# Side-chain substitutions in a minibinder against a bacterial Cu-Zn superoxide dismutase

The target was a bacterial Cu-Zn superoxide dismutase, an enzyme that converts superoxide to oxygen and hydrogen peroxide.

Target sequence: MRRKPLCKTIVASFISLILTSAYAATTVPMYMIDAKGQGKSIGSIKIEDSLCGVLITPDLHDLPPGLHGFHVHQKPSCGDRGMAAGDHLDPDETGEHNGPYRKLGHLGDLPVLVVDQAGNATIPTLAPRFKLSKLNGHSIIIHEEGDNYADSPKKLGGGGPRIACGIIGEGAL

The site comprised the target's N-terminal segment from Arg3 to Ser16, its loops at Ser50–Gly53 and Tyr101–Leu104, and a partly stranded surface around Leu55 and Ile123–Pro128. The binder, a 72-residue protein of helices and strands, began without a reliably modelled position on the target.

Starting sequence: MFYRSNSEEALEFVQRLQRMSEEEIEAFFRELREAGLLPLQLVFRKGGRRFVFFAWEDEDEGEFQFELFEIA

Co-folded model of the target and the binder:
């Protein structure tokens, strides 16, 4: 029987100093998408390994308020109004959009991005199915609409148009 | 997706979990799942430090997973 280690880490975090080890981290610059390609900067996303996956900490501004589809896409390109990024990262070729908490489905499907009424996204989230090493050579896309983590009633969670994009690894050098 | 801001309620919630047995935590998260409250994210402060707590269900095992982070 091959049972994955369960991630249950709460016991000592308040009582003892949380020891920071040198986790791998990168910062992804993010830009709006317009008809001519890369638009204005909207800030950046920090992605760092954690015990249970990757911790994603956005520092973004000038986005429409609400929930947005938030996905790693196959190709490290933001051209062609984001279409050059290709499809959601899906190394197992599942062909399914099942959200970030199910094994079967696009690996690149992240927890939705939360944008406040001032247009800022600063709320951290955890993507539990991979480590940062899986993300090099790919891109991050923010979609106009939300994500219900299913292909029904609309395909790909209903995220619709790609409105922002960043290339993973470019911000490091 | 369920989110709560940093509040005394979020801190108390996490501290309550820290006092529970594994069996009690499982029963509690099963109730949250049935109420549609997973995945869960809580942001809170303690002693001038900020924290985020995540809880979700592992699809493969039907087991609840969670991690607590200190954030800047």
């Amino acid at each position: 029987m091959r049972r994955k280690p369960l991630c249950k880490t709460i016991v000592a975090s308040f009582i003892s100093l949380i020891l920071t080890s040198a986790y791998a981290a990168t910062t992804v610059p993010m830009y709006m998408i317009d008809a001519k390609g890369q638009g204005k900067s909207i800030g950046s996303i920090k992605i760092e390994d954690s015990l249970c996956g990757v911790l994603i900490t956005p520092d973004l501004h000038d986005l429409p308020p609400g929930l947005h589809g938030f996905h790693v896409h196959q190709k490290p390109s933001c051209g062609d109004r984001g279409m050059a990024a290709g499809d959601h990262l899906d190394p197992d070729e599942t062909g399914e959009h099942n959200g970030p908490y199910r094994k079967l489905g696009h690996l690149g499907d992240l927890p939705v991005l939360v944008v406040d009424q001032a247009g800022n996204a600063t709320i951290p989230t955890l993507a539990p199915r991979f480590k940062l090493s899986k993300l090099n050579g790919h891109s991050i896309i923010i979609h106009e609409e939300g994500d219900n983590y299913a292909d029904s009633p609309k395909k790909l969670g209903g995220g619709g148009p790609r409105i922002a994009c960043g290339i993973i690894g470019e911000g490091a050098l | 997706m369920f989110y709560r801001s940093n509040s005394e309620e979020a801190l108390e919630f996490v501290q309550r979990l820290q006092r529970m047995s594994e069996e009690e935590i499982e029963a509690f998260f099963r109730e949250l799942r049935e109420a549609g409250l997973l995945p869960l994210q809580l942001v809170f402060r303690k002693g001038g430090r900020r924290f985020v707590f995540f809880a979700w269900e592992d699809e493969d095992e039907g087991e609840f997973q969670f991690e607590l982070f200190e954030i800047a």

All structures and outcomes described here were computed, and none was confirmed by experiment. Each candidate was made from the best design so far, termed the template, and compared with it.

(1) Binding computed for F54Y, Q65S and E70R together was essentially unaltered, and the template stayed. Neither design could be placed reliably on the target, so no contacts were available to interpret these changes to the binder's second and third strands.

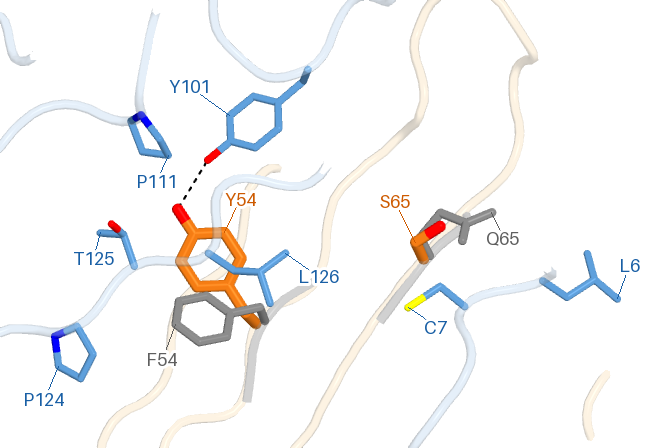
F54Y and Q65S near target Leu6, Cys7, Tyr101 and Pro124–Leu126, with old side chains gray, new ones orange and target residues blue. The close-ups each come from a single predicted structure, whose polar contacts are dashed; the text goes by what most predictions agree on, which may be fewer bonds.

(2) The third-strand substitution F66Y was predicted to leave binding much as it was, and was not retained. Tyr66 formed backbone hydrogen bonds with target Cys7 and Thr9, as paired strands do, and lay against target Lys8, Thr9 and Ile10. These contacts brought no clear advantage.

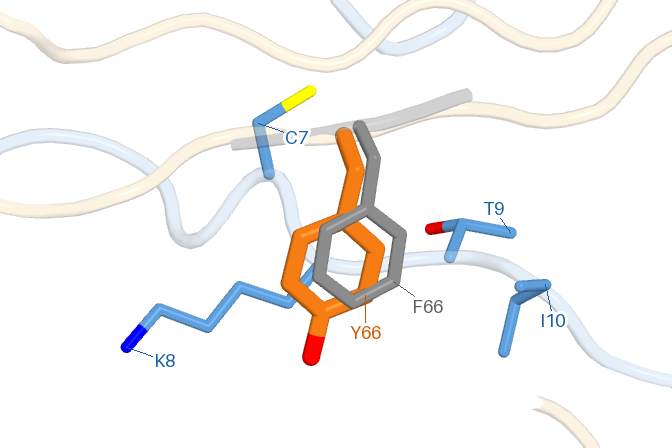
F66Y beside target Cys7, Lys8, Thr9 and Ile10.

(3) Relative to the template, F69V seemed to favor complex formation in the model and was carried forward. The binder now had a defined position, although Val69, on the third strand, only grazed target Leu55. Removing an obstructive ring may therefore have mattered more than any contact made by valine.

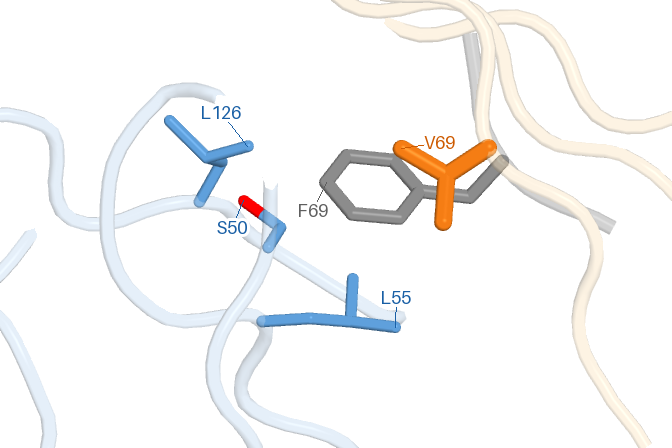
F69V with target Ser50, Leu55 and Leu126.

(4) The calculation for E22D, F53W and F54I gave weaker binding, and the set was discarded. On the second strand, Trp53 lost the packing of Phe53 against target Ile10, while Ile54 kept target Thr125 and Leu126 but lost Leu55 and Pro124. Binder Leu11, Val14 and Leu17 also lost hydrophobic contacts, and helical position 22 remained marginal. Both phenylalanines may have fitted their surfaces better, but no substitution was isolated.

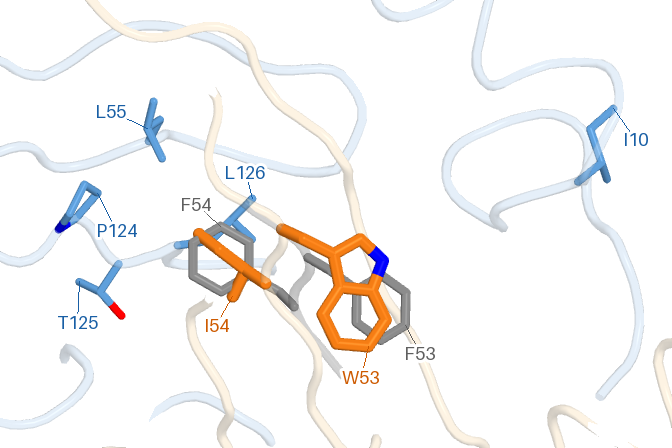
F54I and F53W with target Ile10, Leu55 and Pro124–Leu126.

(5) The loop substitution E61D, with F66Y and E70Q in the third strand, strengthened predicted binding, and all three entered the template. Tyr66 reproduced the contacts of Phe66, position 61 still had no steady partner, and Gln70 gave up a contact with target Leu17. The gain may have been indirect, since binder Glu26 acquired a salt bridge to target Lys8 and binder Leu68 settled against target Ile10.

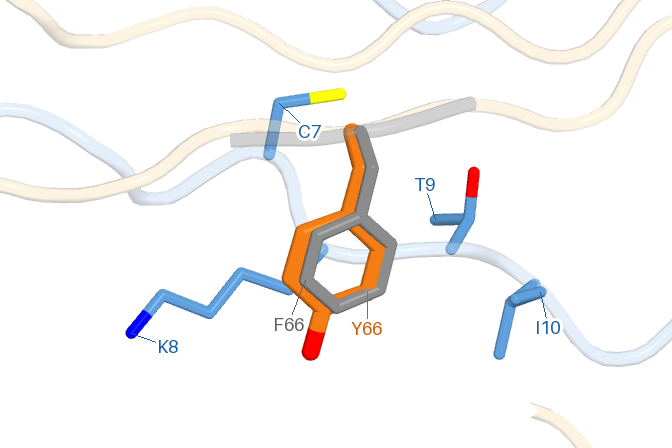
F66Y alongside the target segment Cys7–Ile10.

(6) Compared with the template, A55V appeared to leave modelled complex formation unaffected and was not kept. Neither alanine nor valine at this second-strand position engaged the target steadily, and shifts in packing elsewhere had little net effect.

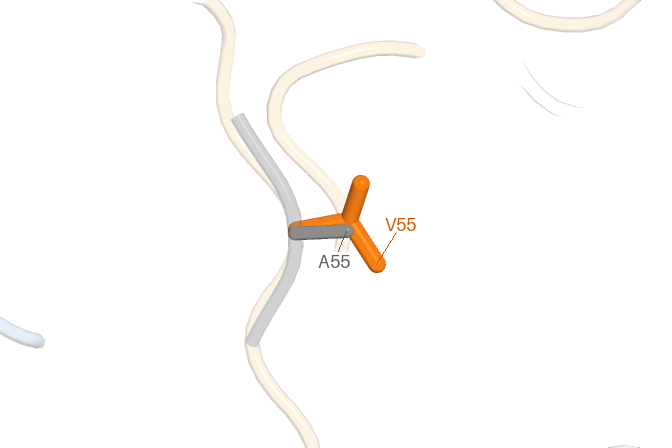
A55V, with no target residue close enough to be drawn.

(7) Binding computed for Q18Y was weaker, so glutamine remained. Gln18, on the first helix, had both packed against target Ile10 and hydrogen-bonded to its backbone. Tyrosine contacted target Ile10 and Val11 but lost that bond, and binder Leu11, Phe44 and Arg49 disengaged from target Phe14. The slimmer amide probably suited this stretch of backbone better.

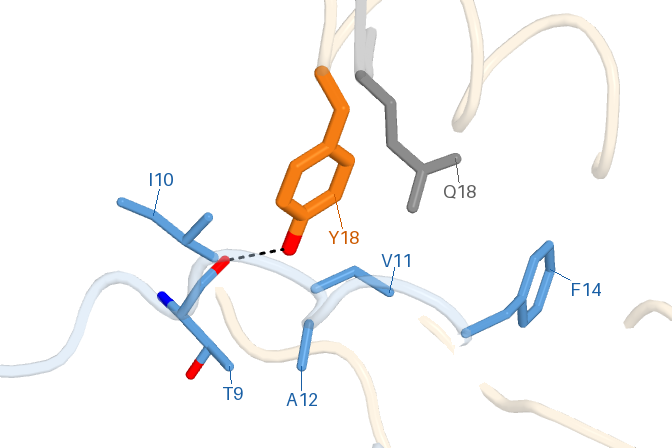
Q18Y with target Ile10, Val11 and Phe14.

(8) The third-strand substitution E67P greatly weakened predicted binding and was rejected. Glu67 had hydrogen-bonded to target Ser50 and the backbone of Leu51 and Cys52, whereas proline merely rested against target Cys7 and Cys52. The neighboring binder Tyr66 also lost its backbone bond to target Thr9. Proline, rigid and lacking an amide hydrogen, probably disturbed the strand pairing as well as removing a polar anchor.

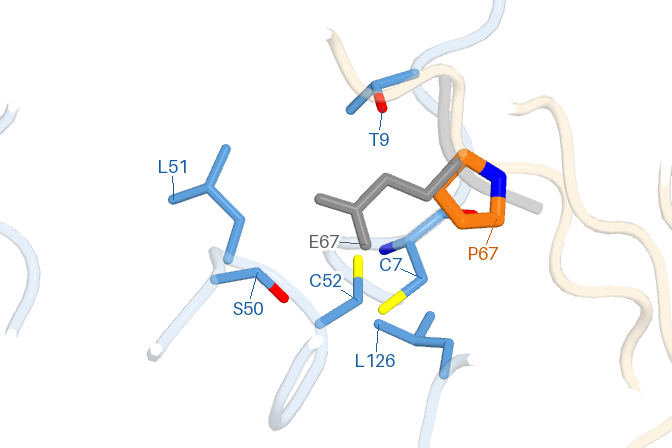
E67P with target Cys7, Thr9 and Ser50–Cys52.

(9) Against the template, Q65G was predicted to favor complex formation and was adopted. Gln65 had hydrogen-bonded to the backbone of target Cys7, while glycine only brushed target Leu6–Lys8. Elsewhere, binder Asp58 engaged target Arg102 and Lys103 as binder Glu59 released target Tyr101 and Arg102. Removing this third-strand side chain may have let the nearby acidic residues sit more favorably against the basic loop.

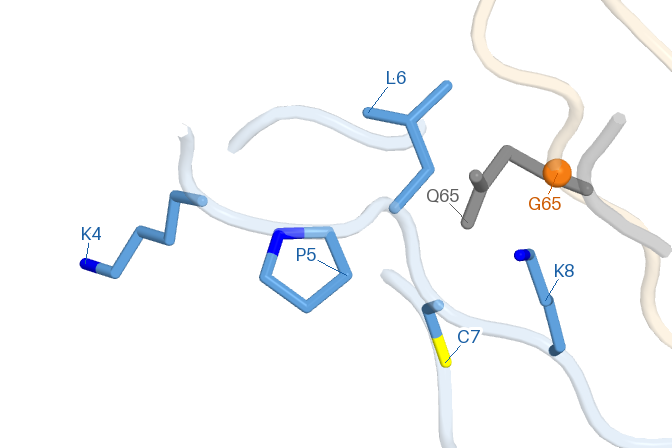
Q65G beside target Lys4–Lys8.

(10) For K46L, the calculation gave weaker binding, and lysine was retained. Both residues packed against target Phe14 from the first strand, so the local contacts did not explain the result. Farther away, binder Asp58 lost its hydrogen bond to the backbone of target Lys103, which may have contributed.

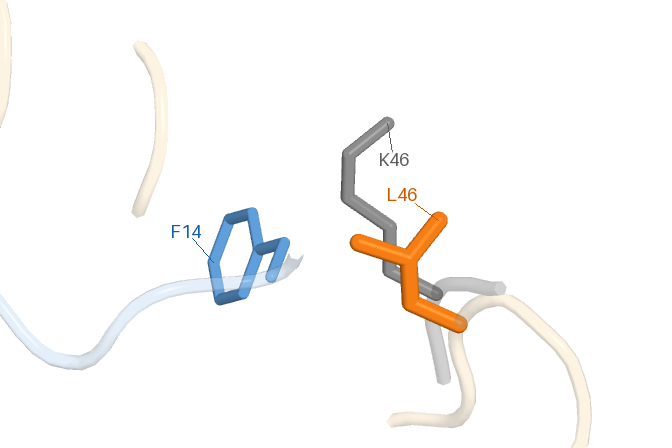
K46L beside target Phe14.

(11) The loop substitution D60E weakened modelled binding and was dropped. Glu60 still touched target Arg102 but lacked the salt bridge made by Asp60, although binder Glu59 gained one to that arginine. With charge unchanged, the extra methylene presumably misplaced the carboxylate.

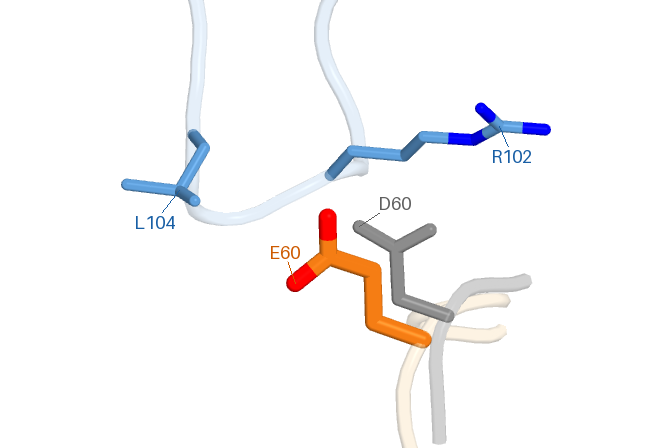
D60E with target Arg102 and Leu104.

(12) Relative to the template, F64Y seemed to leave predicted complex formation unaffected and was not adopted. Either ring at this third-strand position made only glancing contact with target Leu6 and Lys8, apparently offering the added hydroxyl no partner.

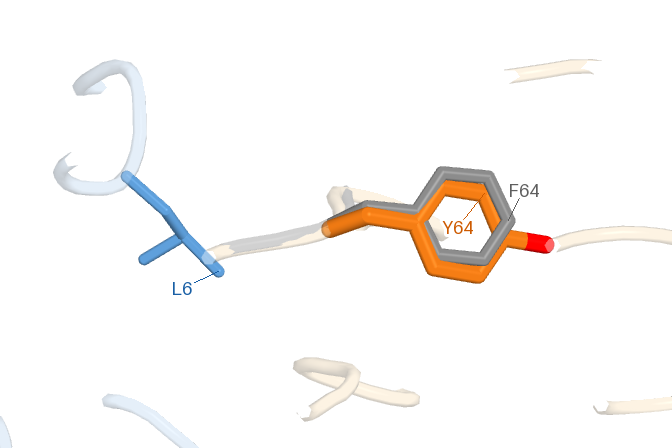
F64Y near target Leu6.

(13) Binding computed for E57Y with E63D was tighter, and both were carried forward. Tyr57, on the second strand, scarcely reached target Tyr101, like the glutamate before it. Asp63, on the third, kept its packing against target Leu6 and added a hydrogen bond to that residue's backbone and a salt bridge to target Lys8, which binder Glu22 released. These contacts suggested a role for Asp63, but the substitutions were not tested separately.

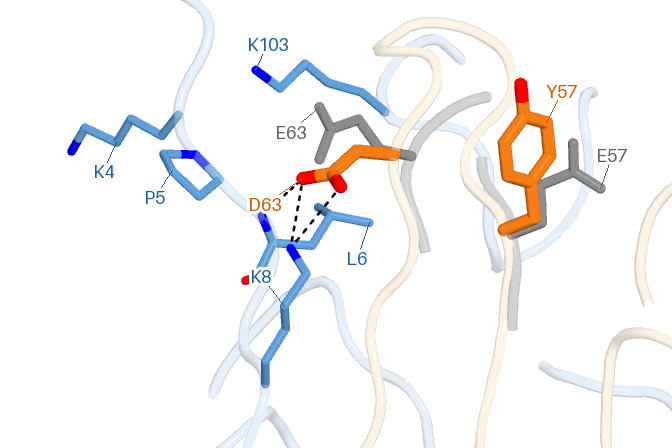
E63D and E57Y with target Leu6, Lys8 and Lys103.

(14) In the binder's loop, D60Y was predicted to weaken binding, and aspartate stayed. Tyr60 lay along target Arg102–Leu104 but forfeited the salt bridge to Arg102 and the hydrogen bonds to the backbone of Lys103 and Leu104. Together with D60E, this implied that the position needed both negative charge and short reach.

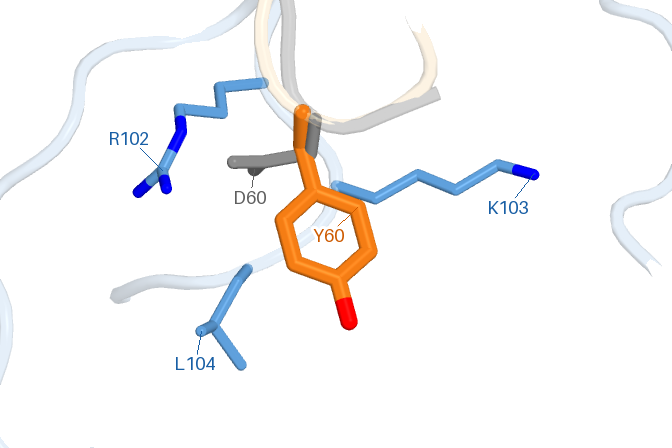
D60Y with target Arg102, Lys103 and Leu104.

(15) Set against the template, Q41T with D63E appeared not to affect modelled complex formation, and neither was kept. Thr41, on the first strand, lost the hydrogen bond from Gln41 to the backbone of target Pro124. Glu63 exchanged target Leu6 and Lys8 for Pro5 and a salt bridge to Arg2. This alternative basic partner may have compensated, and the result cautioned against crediting the earlier gain to Asp63 alone.

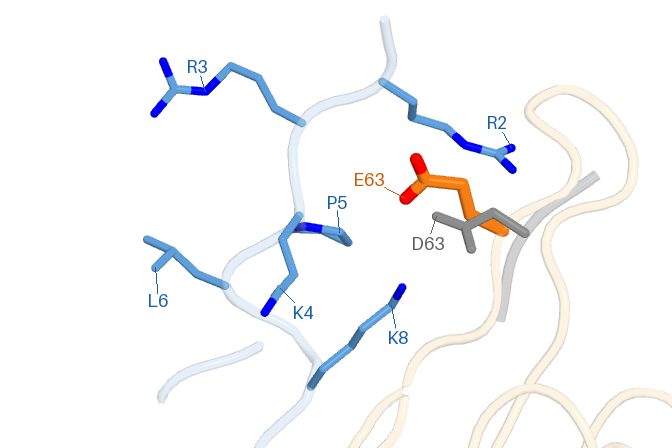
D63E with target Arg2, Pro5, Leu6 and Lys8.

(16) The calculation for D58M with G65V gave much weaker binding, and the pair was rejected. Met58, on the second strand, kept target Tyr101 but traded the aspartate's contacts with Arg102 and Lys103 for packing against Leu6 and Arg129. Val65 pressed against target Leu6, Cys7 and Cys52, and binder Asp61 lost its salt bridge to target Arg3. Lost charge, added bulk or both could have been responsible.

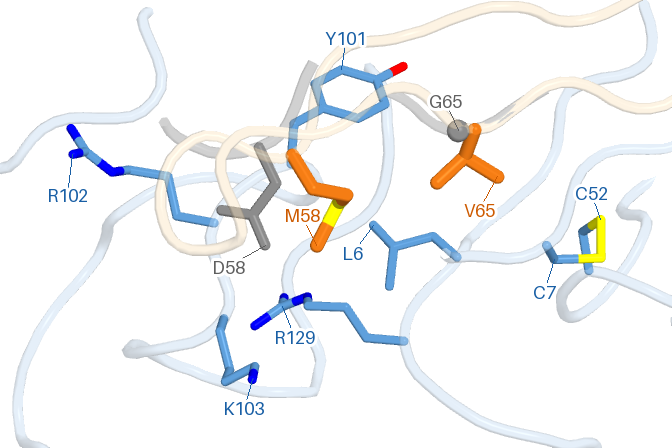
D58M and G65V with target Leu6, Cys7, Cys52, Tyr101–Lys103 and Arg129.

(17) The second-strand substitution R49K left predicted binding about as it was, and the template stood. Arg49 had packed against and hydrogen-bonded to target Ser16, whereas lysine found no steady partner, suggesting that this contact contributed little.

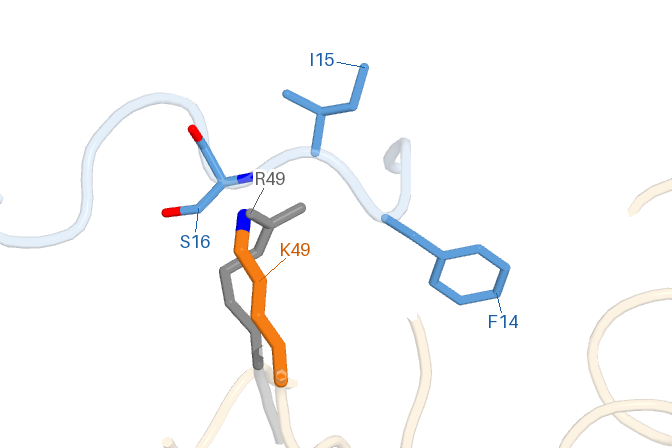
R49K near target Phe14, Ile15 and Ser16.

The best design was candidate 13, which carried E57Y, E61D, E63D, Q65G, F66Y, F69V and E70Q. It was predicted to bind far better than the starting design, and its interface was modelled with confidence.

Final sequence: MFYRSNSEEALEFVQRLQRMSEEEIEAFFRELREAGLLPLQLVFRKGGRRFVFFAWYDEDDGDFGYELVQIA

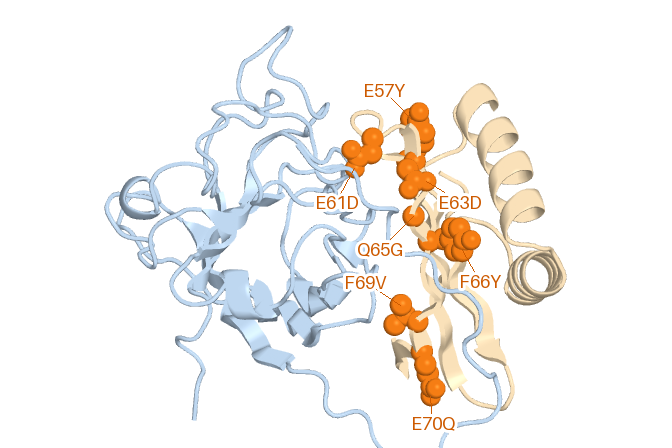
The final complex, with the target pale blue, the binder pale orange and side chains differing from the start as orange spheres.

Overall, the predictions favored a binder strand paired with target Cys7 and Thr9 through the backbone of positions 66 and 68, with either phenylalanine or tyrosine at 66. Beside it, they favored glycine at binder position 65, glutamate at 67 to hydrogen-bond with target Ser50–Cys52, and valine over phenylalanine at 69. Hydrophobic binder residues, including Leu11, Val14, Phe44, Phe53 and Leu68, covered target Ile10 and Phe14, while binder Phe54 and Trp56 covered the surface around target Leu126. Acidic binder residues at 58–61 and 63 complemented target Arg3, Lys8, Arg102 and Lys103, with the clearest preference for aspartate at 60.

Within the binder, the predictions disfavored proline at 67, tyrosine in place of the Gln18 amide, leucine in place of Lys46, and longer or aromatic side chains at 60. They also disfavored the combinations that replaced Phe53 and Phe54, or Asp58 and Gly65. Where a polar side chain bonded to the target's backbone, bulkier packing was generally a poor replacement in these models.